Biochemist: The target is a LexA repressor DNA-binding domain-containing protein: MGENFNYDFRTPLQKQQDERKKNIIAMFADFRAKAPAETSDSRIMLAVSQRVGCTQQNVRVILIKAGLITPKKRRAAVRK

The starting binder is an antibody Fv: VH: EVQLVQSGAEVKKPGASVKVSCKASGYIPKLDRAYWVRQAPGQGLEWIGEILPLVGYTNFNEKFKSRATLTVDTSTSTAYLELSSLRSEDTAVYYCARRFPFAYWGQGTLVTVSS VL: DIQMTQSPSSLSASVGDRVTITCKASQNINKYVAWFQQKPGKAPKGLIRSANRLYSGVPSRFSGSGSGTDFTLTISSLQPEDFATYYCQQQYSTPLTFGQGTKVEIK

Here is the predicted structure of the unmutated complex.
């Protein structure tokens, strides 16, 4: 029987964390829309982190996992 | 460059629901929100809420939170506002807006609630 | 909720006049104010965002200034098409709120 079809399997903590991630992404999108076009992603992430009260790295990790920014790329290793 | 076209006027009885559509033509970035605002006859502008489709983020004016639903069909670039348990005070022109924010506005949808 | 108070509620002006409309926020909203123009039977049109940045296609006679709680929209030389109602809106925190509007009428 498909008793789990409408069941939310997330714990209360997971639900809270998911909502926090949505809010951070939403705030990033809002600040990006309002900022001058040349404003860096790092500057926007810092503003979000200050408004939310978390670290810039926490914001960065969330945005990378959401596919909204790319991780810093290491320079490709040169082989002879 | 973006045009927003809303659905036509609606006449409803108290207690009914209404669903207003807002179709965007042109490019909509994935980080863009749809905003909803209404204006009662002879009155000012009132923000209803907003939706960021990318992550299902919604935020509502508390006044509407229990009766309003916002959705977006990204395949058709159409945003929807559904308002339930209508009363005469809900008679208004309903507007959608998008980008920058509020750069582009739909033409408005008159919803009239009368017995 | 952040209240936005516009003044004046209405004004009469002639073509060519310099028109100034003010908006006061009930708390500090940084620069996050927008201004809109609305003509009867029409949707609002964005003029200014972030206190002083024009939306695309808005004539340069429109300008905005201010930060914190006190904001100003200025029309440097009023044109016939500028007779309308003007609204400020705070975009700092939800619920987003509008001023009550300022009607600009022909003298």
């Amino acid at each position: 029987m498909g008793e789990n079809f409408n069941y939310d399997f997330r714990t209360p903590l997971q639900k809270q964390q998911d909502e926090r991630k949505k809010n951070i992404i939403a705030m990033f999108a809002d600040f990006r829309a309002k900022a001058p076009a040349e404003t860096s992603d790092s500057r926007i992430m810092l503003a979000v982190s200050q408004r939310v009260g978390c670290t810039q790295q926490n914001v960065r990790v969330i945005l990378i996992k959401a596919g909204l920014i790319t991780p810093k790329k290491r320079r490709a290793a040169v082989r002879k | 460059e973006v045009q927003l076209v809303q659905s036509g006027a609606e006449v409803k009885k108290p207690g009914a629901s209404v669903k207003v559509s807002c179709k965007a033509s042109g490019y909509i970035p994935k980080l863009d929100r749809a905003y909803w605002v209404r204006q009662a006859p002879g009155q000012g502008l009132e923000w209803i809420g907003e939706i960021l489709p990318l992550v299902g983020y919604t935020n509502f004016n508390e006044k509407f939170k229990s009766r309003a639903t916002l959705t977006v069909d990204t395949s058709t670039s159409t945003a929807y506002l559904e308002l339930s348990s209508l009363r005469s005070e809900d008679t208004a022109v309903y507007y959608c807006a998008r980008r920058f924010p509020f750069a582009y506005w739909g033409q408005g949808t008159l919803v009239t609630v009368s017995s | 909720d952040i209240q936005m108070t516009q003044s004046p509620s209405s004004l009469s002006a002639s073509v060519g006049d310099r028109v100034t409309i003010t908006c006061k926020a009930s708390q500090n909203i940084n620069k996050y104010v927008a201004w809109f123009q609305q003509k009867p039977g029409k949707a609002p049109k964005g003029l200014i965002r972030s206190a002083n940045r024009l939306y695309s296609g808005v004539p340069s006679r429109f300008s905005g200034s201010g930060s914190g709680t006190d904001f100003t929209l200025t029309i440097s030389s009023l044109q016939p098409e500028d007779f309308a109602t003007y609204y400020c809106q705070q975009q700092y925190s939800t619920p987003l709120t509008f001023g009550q509007g300022t009607k600009v009428e022909i003298k």

Where do they meet?

Structural biologist: Every structure and outcome here comes from a computer model's assessment of the interface, with no experimental confirmation. Numbering is sequential along each chain. H: and L: mark the binder's heavy and light chains, and target residues have no prefix.

The site is mostly helical. In CDR-H2, H:V55 rests against K22 and I25, H:L52 and H:Y57 cover A26, and H:L54 reaches the loop residue L68. In CDR-H1, H:L31 touches A29 and L68, while H:R33 lies against A26 and D30 and hydrogen-bonds to the A26 backbone. H:P101 meets K34, and the light chain contacts A33, K34, P36 and R51.

Biochemist: What does the first step, H:L52N, do?

Structural biologist: It scores below the starting design, which remains the current lead. Leucine sits against A26, whereas the asparagine variant has no reliable pose. A polar amide is probably a poor partner for alanine's methyl group.

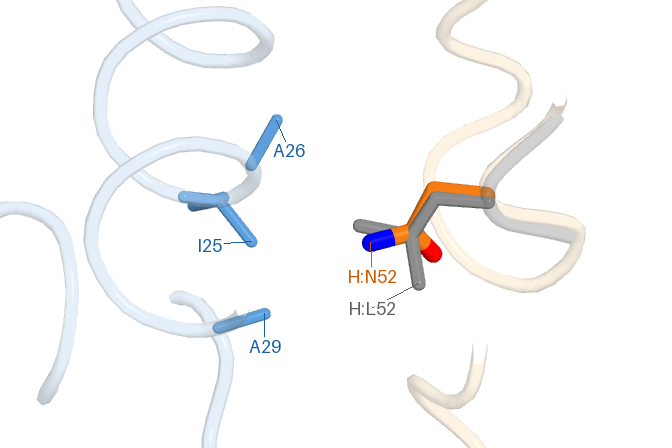
H:L52N is overlaid on the earlier pose near I25, A26 and A29, with the old side chain gray, the new one orange and target residues blue. Here and below, any dashes link polar atoms that lie close in one sampled model; a bond that most other predictions lack is treated as absent in the text.

Biochemist: And H:L52V at the same position?

Structural biologist: That also falls below the current lead, and the binder cannot be placed with confidence. Valine is nonpolar but shorter and branched nearer the backbone, so covering A26 may take leucine's reach as well as its hydrophobicity.

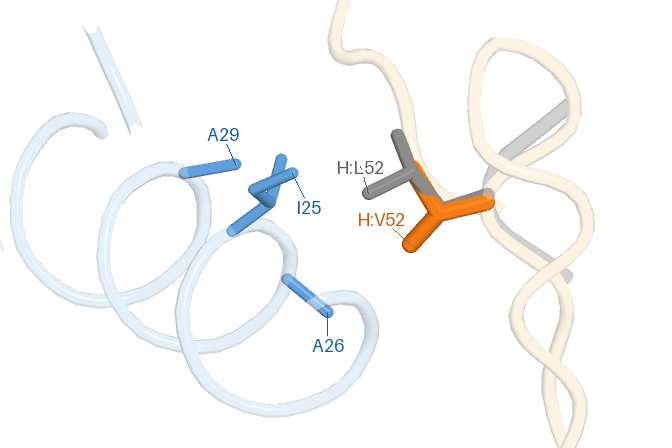
H:L52V is shown beside I25, A26 and A29.

Biochemist: What about L:Y32F in CDR-L1?

Structural biologist: It scores about level with the current lead and is not kept. Either ring lies against K34. Elsewhere H:L31 gains contact with F28, while L:R53 loses its hydrogen bond to the K34 backbone and L:Y92 lets go of R51.

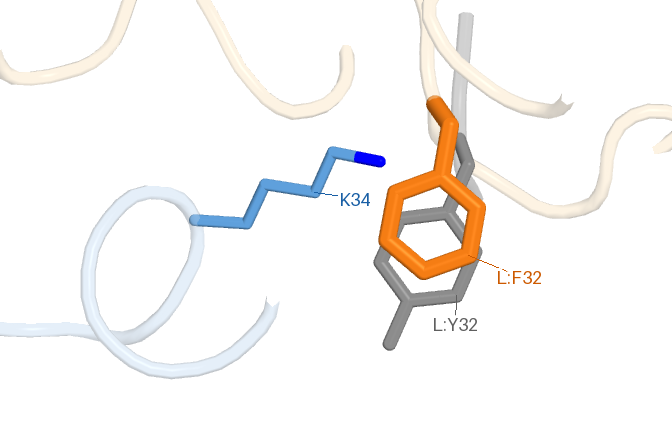
L:Y32F is shown beside K34.

Biochemist: How does H:Y57I fare?

Structural biologist: It comes in below the current lead. The tyrosine covers A26, and with isoleucine there is no dependable pose to inspect. A flat ring may fit this helix surface better than a branched chain.

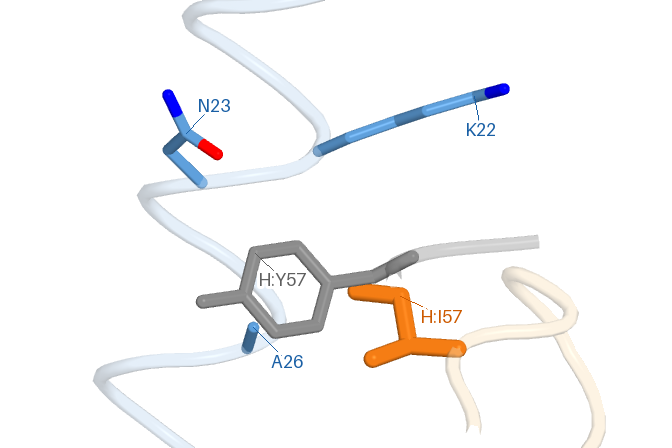
H:Y57I is shown with K22, N23 and A26.

Biochemist: What happens with H:L52A + H:F100R + L:Y32K?

Structural biologist: The combination scores far below the current lead, with no trustworthy pose. It trims the leucine over A26, replaces a CDR-H3 ring that grazes A33, and removes the ring against K34. Lost packing and new positive charges near that lysine could both hurt, but their effects cannot be separated.

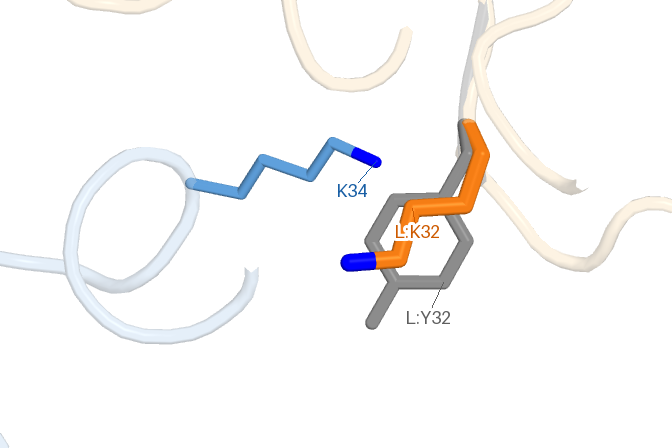
L:Y32K is overlaid on the earlier pose beside K34.

Biochemist: And H:L31F + H:L52N + L:R49F?

Structural biologist: This lands far below the current lead, and its placement is again uncertain. H:L52N is already unfavorable alone. The other edits add bulk where H:L31 meets A29 and L68 and remove the framework arginine that hydrogen-bonds to the A33 backbone. Either might deepen the loss.

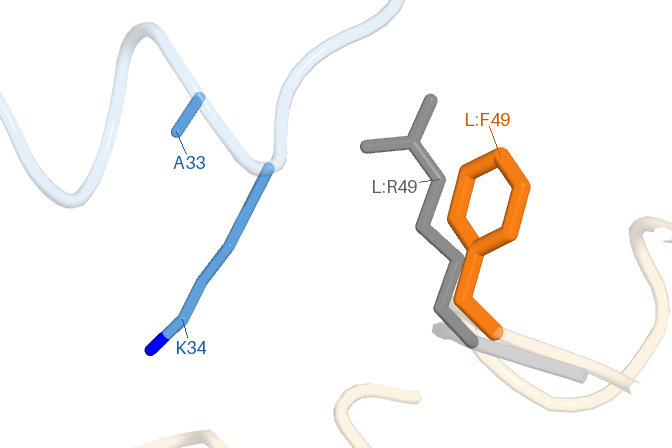
L:R49F is overlaid on the earlier pose near A33 and K34.

Biochemist: What does L:Y92D do in CDR-L3?

Structural biologist: It scores above the starting design and becomes the current lead. Tyrosine lies against R51 and makes a backbone hydrogen bond to it, while aspartate only brushes K34 and R51, so direct contacts don't explain the gain. A negative charge near these positive side chains may supply longer-range attraction.

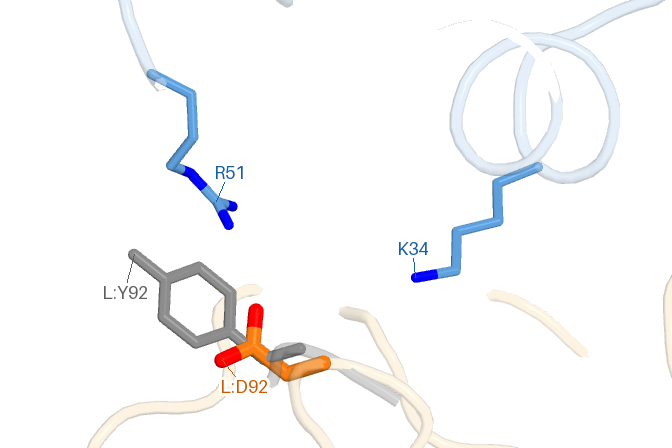
L:Y92D is shown with K34 and R51.

Biochemist: How does L:Y32F do on that background?

Structural biologist: It roughly ties with the current lead, so tyrosine stays. Both rings rest on K34, which suggests the hydroxyl matters little in this setting.

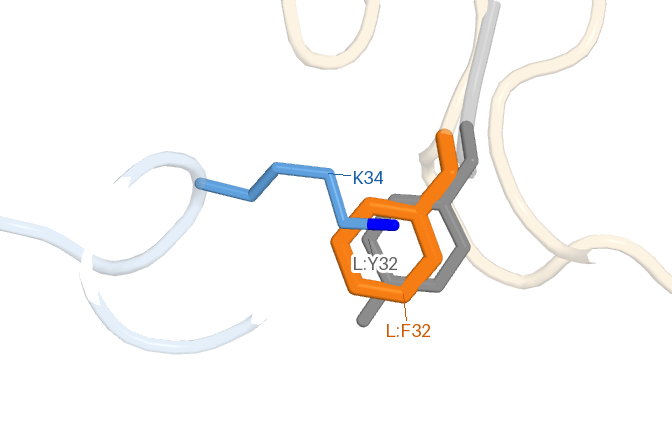
L:Y32F is shown next to K34.

Biochemist: What about L:D92M?

Structural biologist: Methionine scores below the current lead. It still skims K34 but loses the light touch on R51. Since neutral tyrosine and methionine both trail aspartate, charge looks more useful here than bulk.

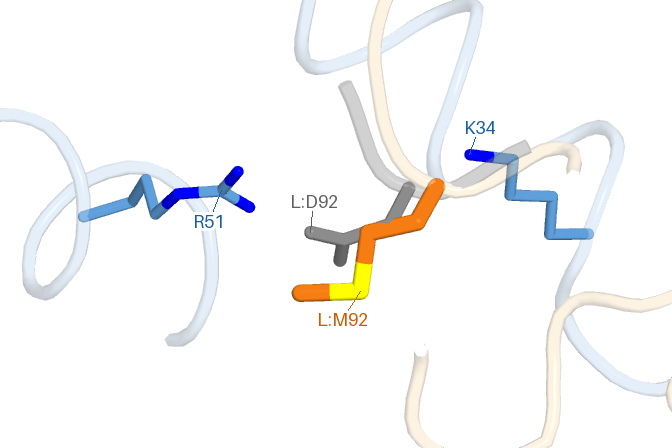
L:D92M is shown with K34 and R51.

Biochemist: What comes of H:Y57H + L:Q91H + L:L96Y?

Structural biologist: Together they score above the current lead, and all are carried forward. H:H57 keeps a ring against K22 and A26. L:H91 gives up the glutamine's backbone hydrogen bond to K34, but L:Y96 hydrogen-bonds to that lysine where leucine had no lasting contact.

Meanwhile L:D92 gains a backbone hydrogen bond to K34, and H:F100 settles against A33 and K34. H:R33 loses its packing on A26, and L:R49 its bond to A33. Fuller enclosure of K34 may outweigh those losses, though no single edit can take the credit.

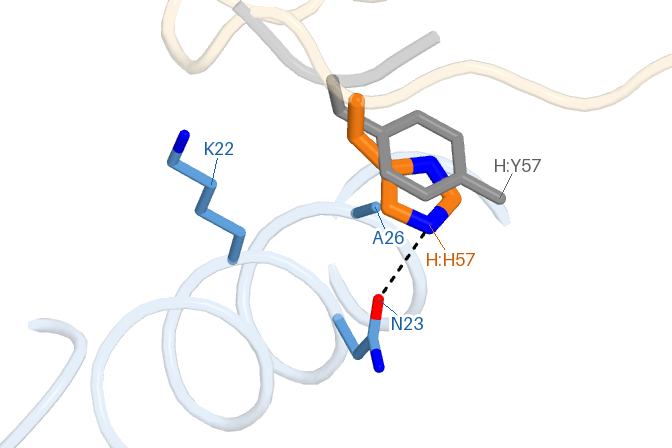
H:Y57H is shown with K22, N23 and A26.

Biochemist: And H:R33Y + H:G56A + L:Y32F?

Structural biologist: That set scores below the current lead. H:Y33 exchanges the arginine's bond to the A26 backbone for a hydrogen bond to D30 and contact with A33 and K34. H:A56, like the glycine, has no consistent contact, and L:F32 loses the tyrosine's faint touch on K34.

The binder also shifts. Salt bridges form from H:E50 to K34 and L:R53 to E38, but H:K30 and H:L31 leave L68, and H:L52 leaves A26. The new polar contacts apparently don't repay the lost packing.

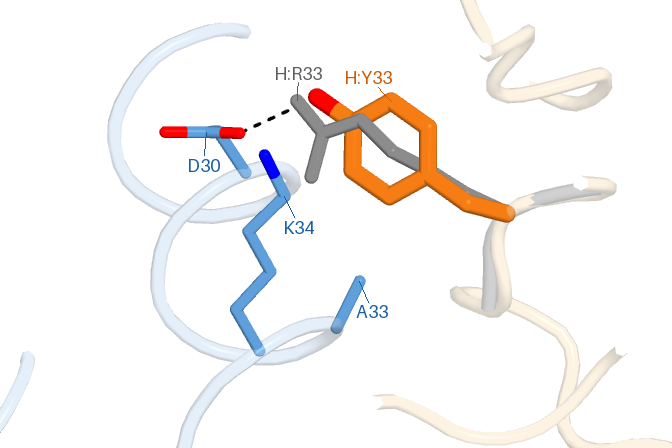
H:R33Y is shown near D30, A33 and K34, with the old binder overlaid on the new pose.

Biochemist: What about L:Y32F alone at this point?

Structural biologist: Now it scores above the current lead and is kept. In this background tyrosine only grazes K34, whereas phenylalanine lies against it, plausibly along the lysine's hydrocarbon stem. An edit that was neutral earlier can help once its surroundings change.

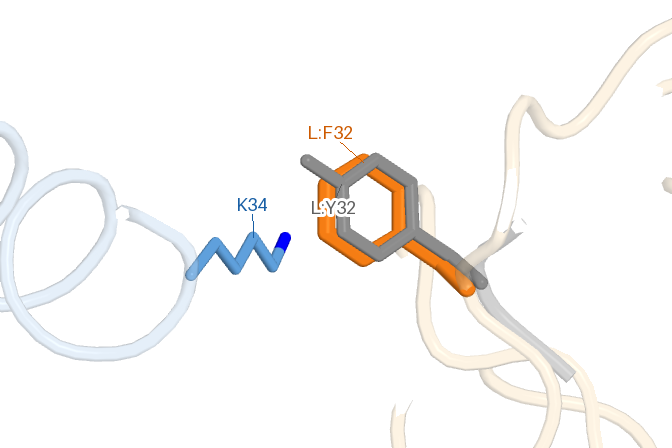
L:Y32F is shown with K34.

Biochemist: How does H:K30R + H:F100Y + L:T94I turn out?

Structural biologist: It scores above the current lead and replaces it. In CDR-H1, H:K30 hydrogen-bonds to the G67 backbone and touches L68. Arginine drops the L68 contact but bonds to the backbones of both A66 and G67, as its broad guanidinium group allows. H:Y100 keeps the contacts with A33 and K34, and neither L:T94 nor L:I94 steadily meets the target.

H:R33 trades its A26 bond for a salt bridge with D30, and L:D92 forms one with K34 as L:Y96 loses its hydrogen bond there. H:E50 comes close to D30, a potentially repulsive pairing. The new bonds may drive the gain, but no edit is isolated.

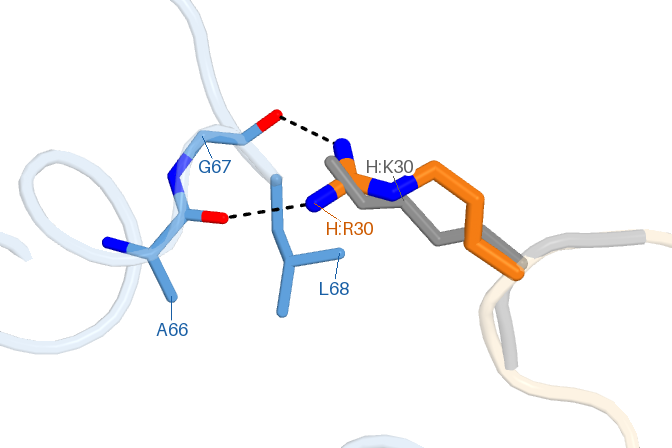
H:K30R is shown with A66, G67 and L68.

Biochemist: What does H:V55H do?

Structural biologist: It drops far below the current lead. Histidine still touches K22 and I25, and H:R33 regains its A26 bond, but the salt bridge from L:D92 to K34 disappears. The local contacts don't explain so large a fall; perhaps a bigger, more polar residue disturbs how the binder sits.

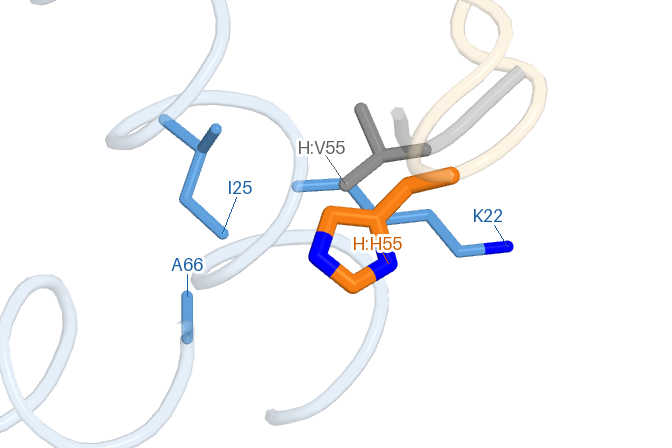
H:V55H is shown with K22, I25 and A66.

Biochemist: And H:V55Q?

Structural biologist: Glutamine scores far below the current lead too. It retains contact with K22 and I25 and even adds hydrogen bonds to K22, while H:R30 reaches L68 and H:R33 bonds to A26. Yet the salt bridges to D30 and K34 are lost, and moving H:E50 away from D30 evidently doesn't compensate. Both replacements suggest this spot suits a compact, nonpolar side chain.

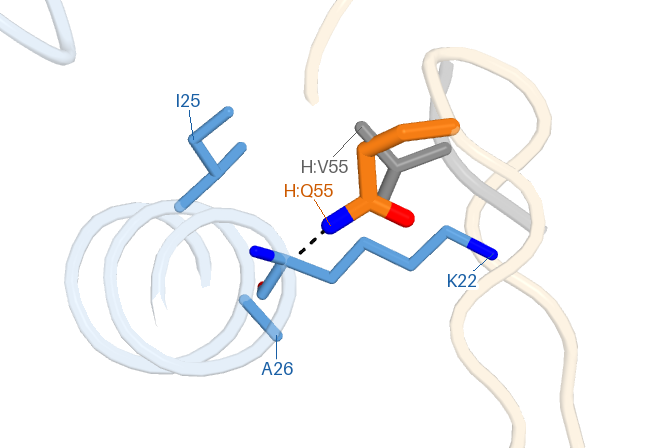
H:V55Q is shown with K22, I25 and A26.

Biochemist: What happens with H:L31F + H:R33Y + L:F32L?

Structural biologist: The result is below the current lead. H:F31 adds R32 and A33 to the leucine's contacts with F28, A29 and L68. H:Y33 lies against D30 and A33, with a hydrogen bond to D30 in place of the salt bridge, and L:L32 loses hold of K34.

The pose moves, bringing H:R30 and H:V55 to L68 and restoring the bond from L:Y96 to K34, but pulling H:L52 off A26 and H:V55 off K22. Both variants containing H:R33Y shift and uncover A26, which casts suspicion on that edit without isolating it.

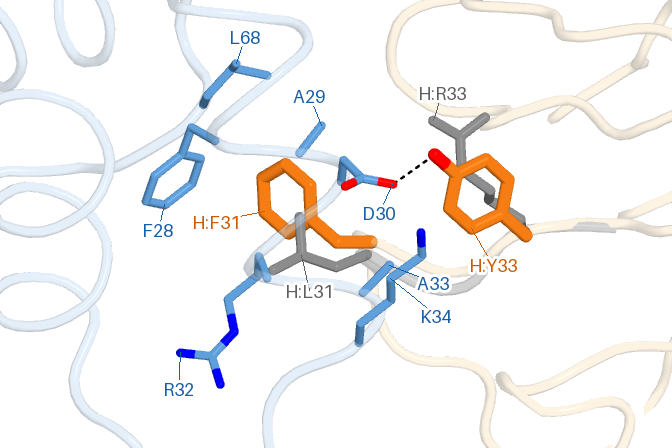
H:L31F + H:R33Y is shown near F28, A29, D30, R32, A33 and L68, with the old binder overlaid on the new pose.

Biochemist: How about H:R30W?

Structural biologist: Tryptophan scores below the current lead. It leans on L68 but gives up the hydrogen bonds to A66 and G67. This stretch of backbone seems better served by a flexible hydrogen-bond donor than by a large ring.

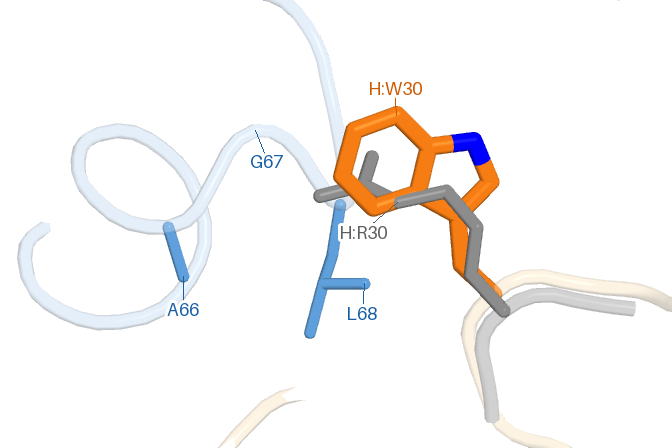
H:R30W is shown with A66, G67 and L68.

Biochemist: And H:L54Y + H:H57N + L:D92A?

Structural biologist: That scores far below the current lead. H:Y54 keeps the L68 contact and adds a bond to the A66 backbone, and H:R30 also touches L68. However, H:N57 keeps A26 while losing K22, and L:A92 keeps the backbone hydrogen bond to K34 while losing the salt bridge. Earlier steps make the missing ring and charge plausible causes, although H:L54Y could contribute.

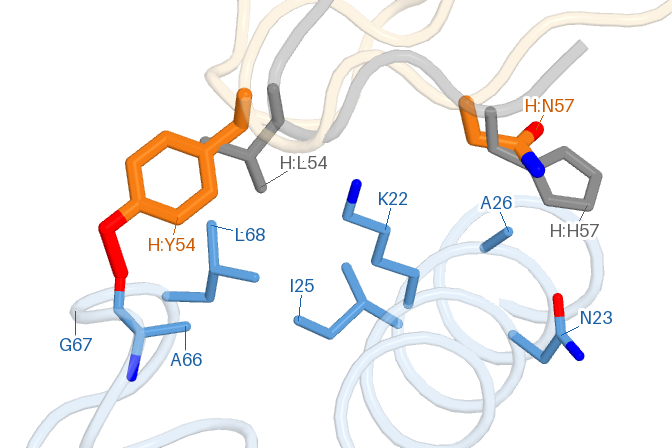
H:H57N + H:L54Y is shown near K22, A26, A66 and L68.

Biochemist: Which design is best overall?

Structural biologist: It carries H:K30R + H:Y57H + H:F100Y + L:Y32F + L:Q91H + L:Y92D + L:T94I + L:L96Y. It scores far above the start, and its interface is predicted with confidence. Its sequence is: VH: EVQLVQSGAEVKKPGASVKVSCKASGYIPRLDRAYWVRQAPGQGLEWIGEILPLVGHTNFNEKFKSRATLTVDTSTSTAYLELSSLRSEDTAVYYCARRYPFAYWGQGTLVTVSS VL: DIQMTQSPSSLSASVGDRVTITCKASQNINKFVAWFQQKPGKAPKGLIRSANRLYSGVPSRFSGSGSGTDFTLTISSLQPEDFATYYCQQHDSIPYTFGQGTKVEIK

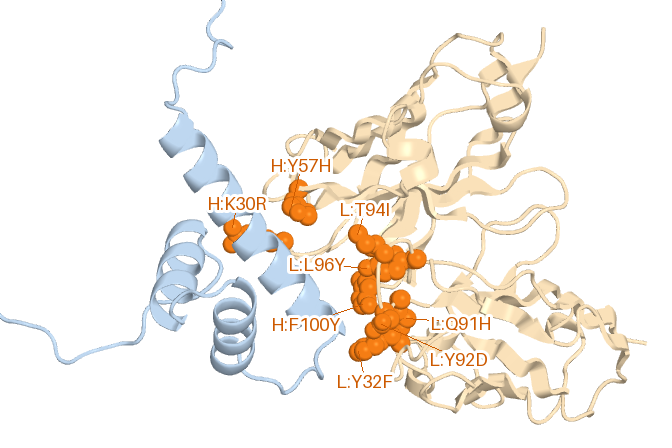
The whole final complex is shown with the target pale blue, the binder pale orange and the side chains that differ from the start as orange spheres.

Biochemist: So what does this target want from a binder?

Structural biologist: The predictions favor closely fitted packing along the helix: compact H:V55 on K22 and I25, H:L52 on A26, and a ring such as H:H57 over K22 and A26. H:L31 and H:L54 extend that nonpolar surface to L68, though neither is varied alone. Around K34, they favor the aromatic L:F32 and H:Y100 together with an acid, L:D92. Arginine suits the other polar sites, with H:R33 pairing with D30 and H:R30 bonding to the backbone at A66 and G67. L:R49 adds a bond to the A33 backbone.

They disfavor shorter or polar replacements for H:L52, larger polar residues in place of H:V55, a bulky ring in place of H:R30, and loss of the charge on L:D92. Extra hydrogen bonds are not expected to strengthen binding when they come at the cost of the packing on A26 or the salt bridges to D30 and K34.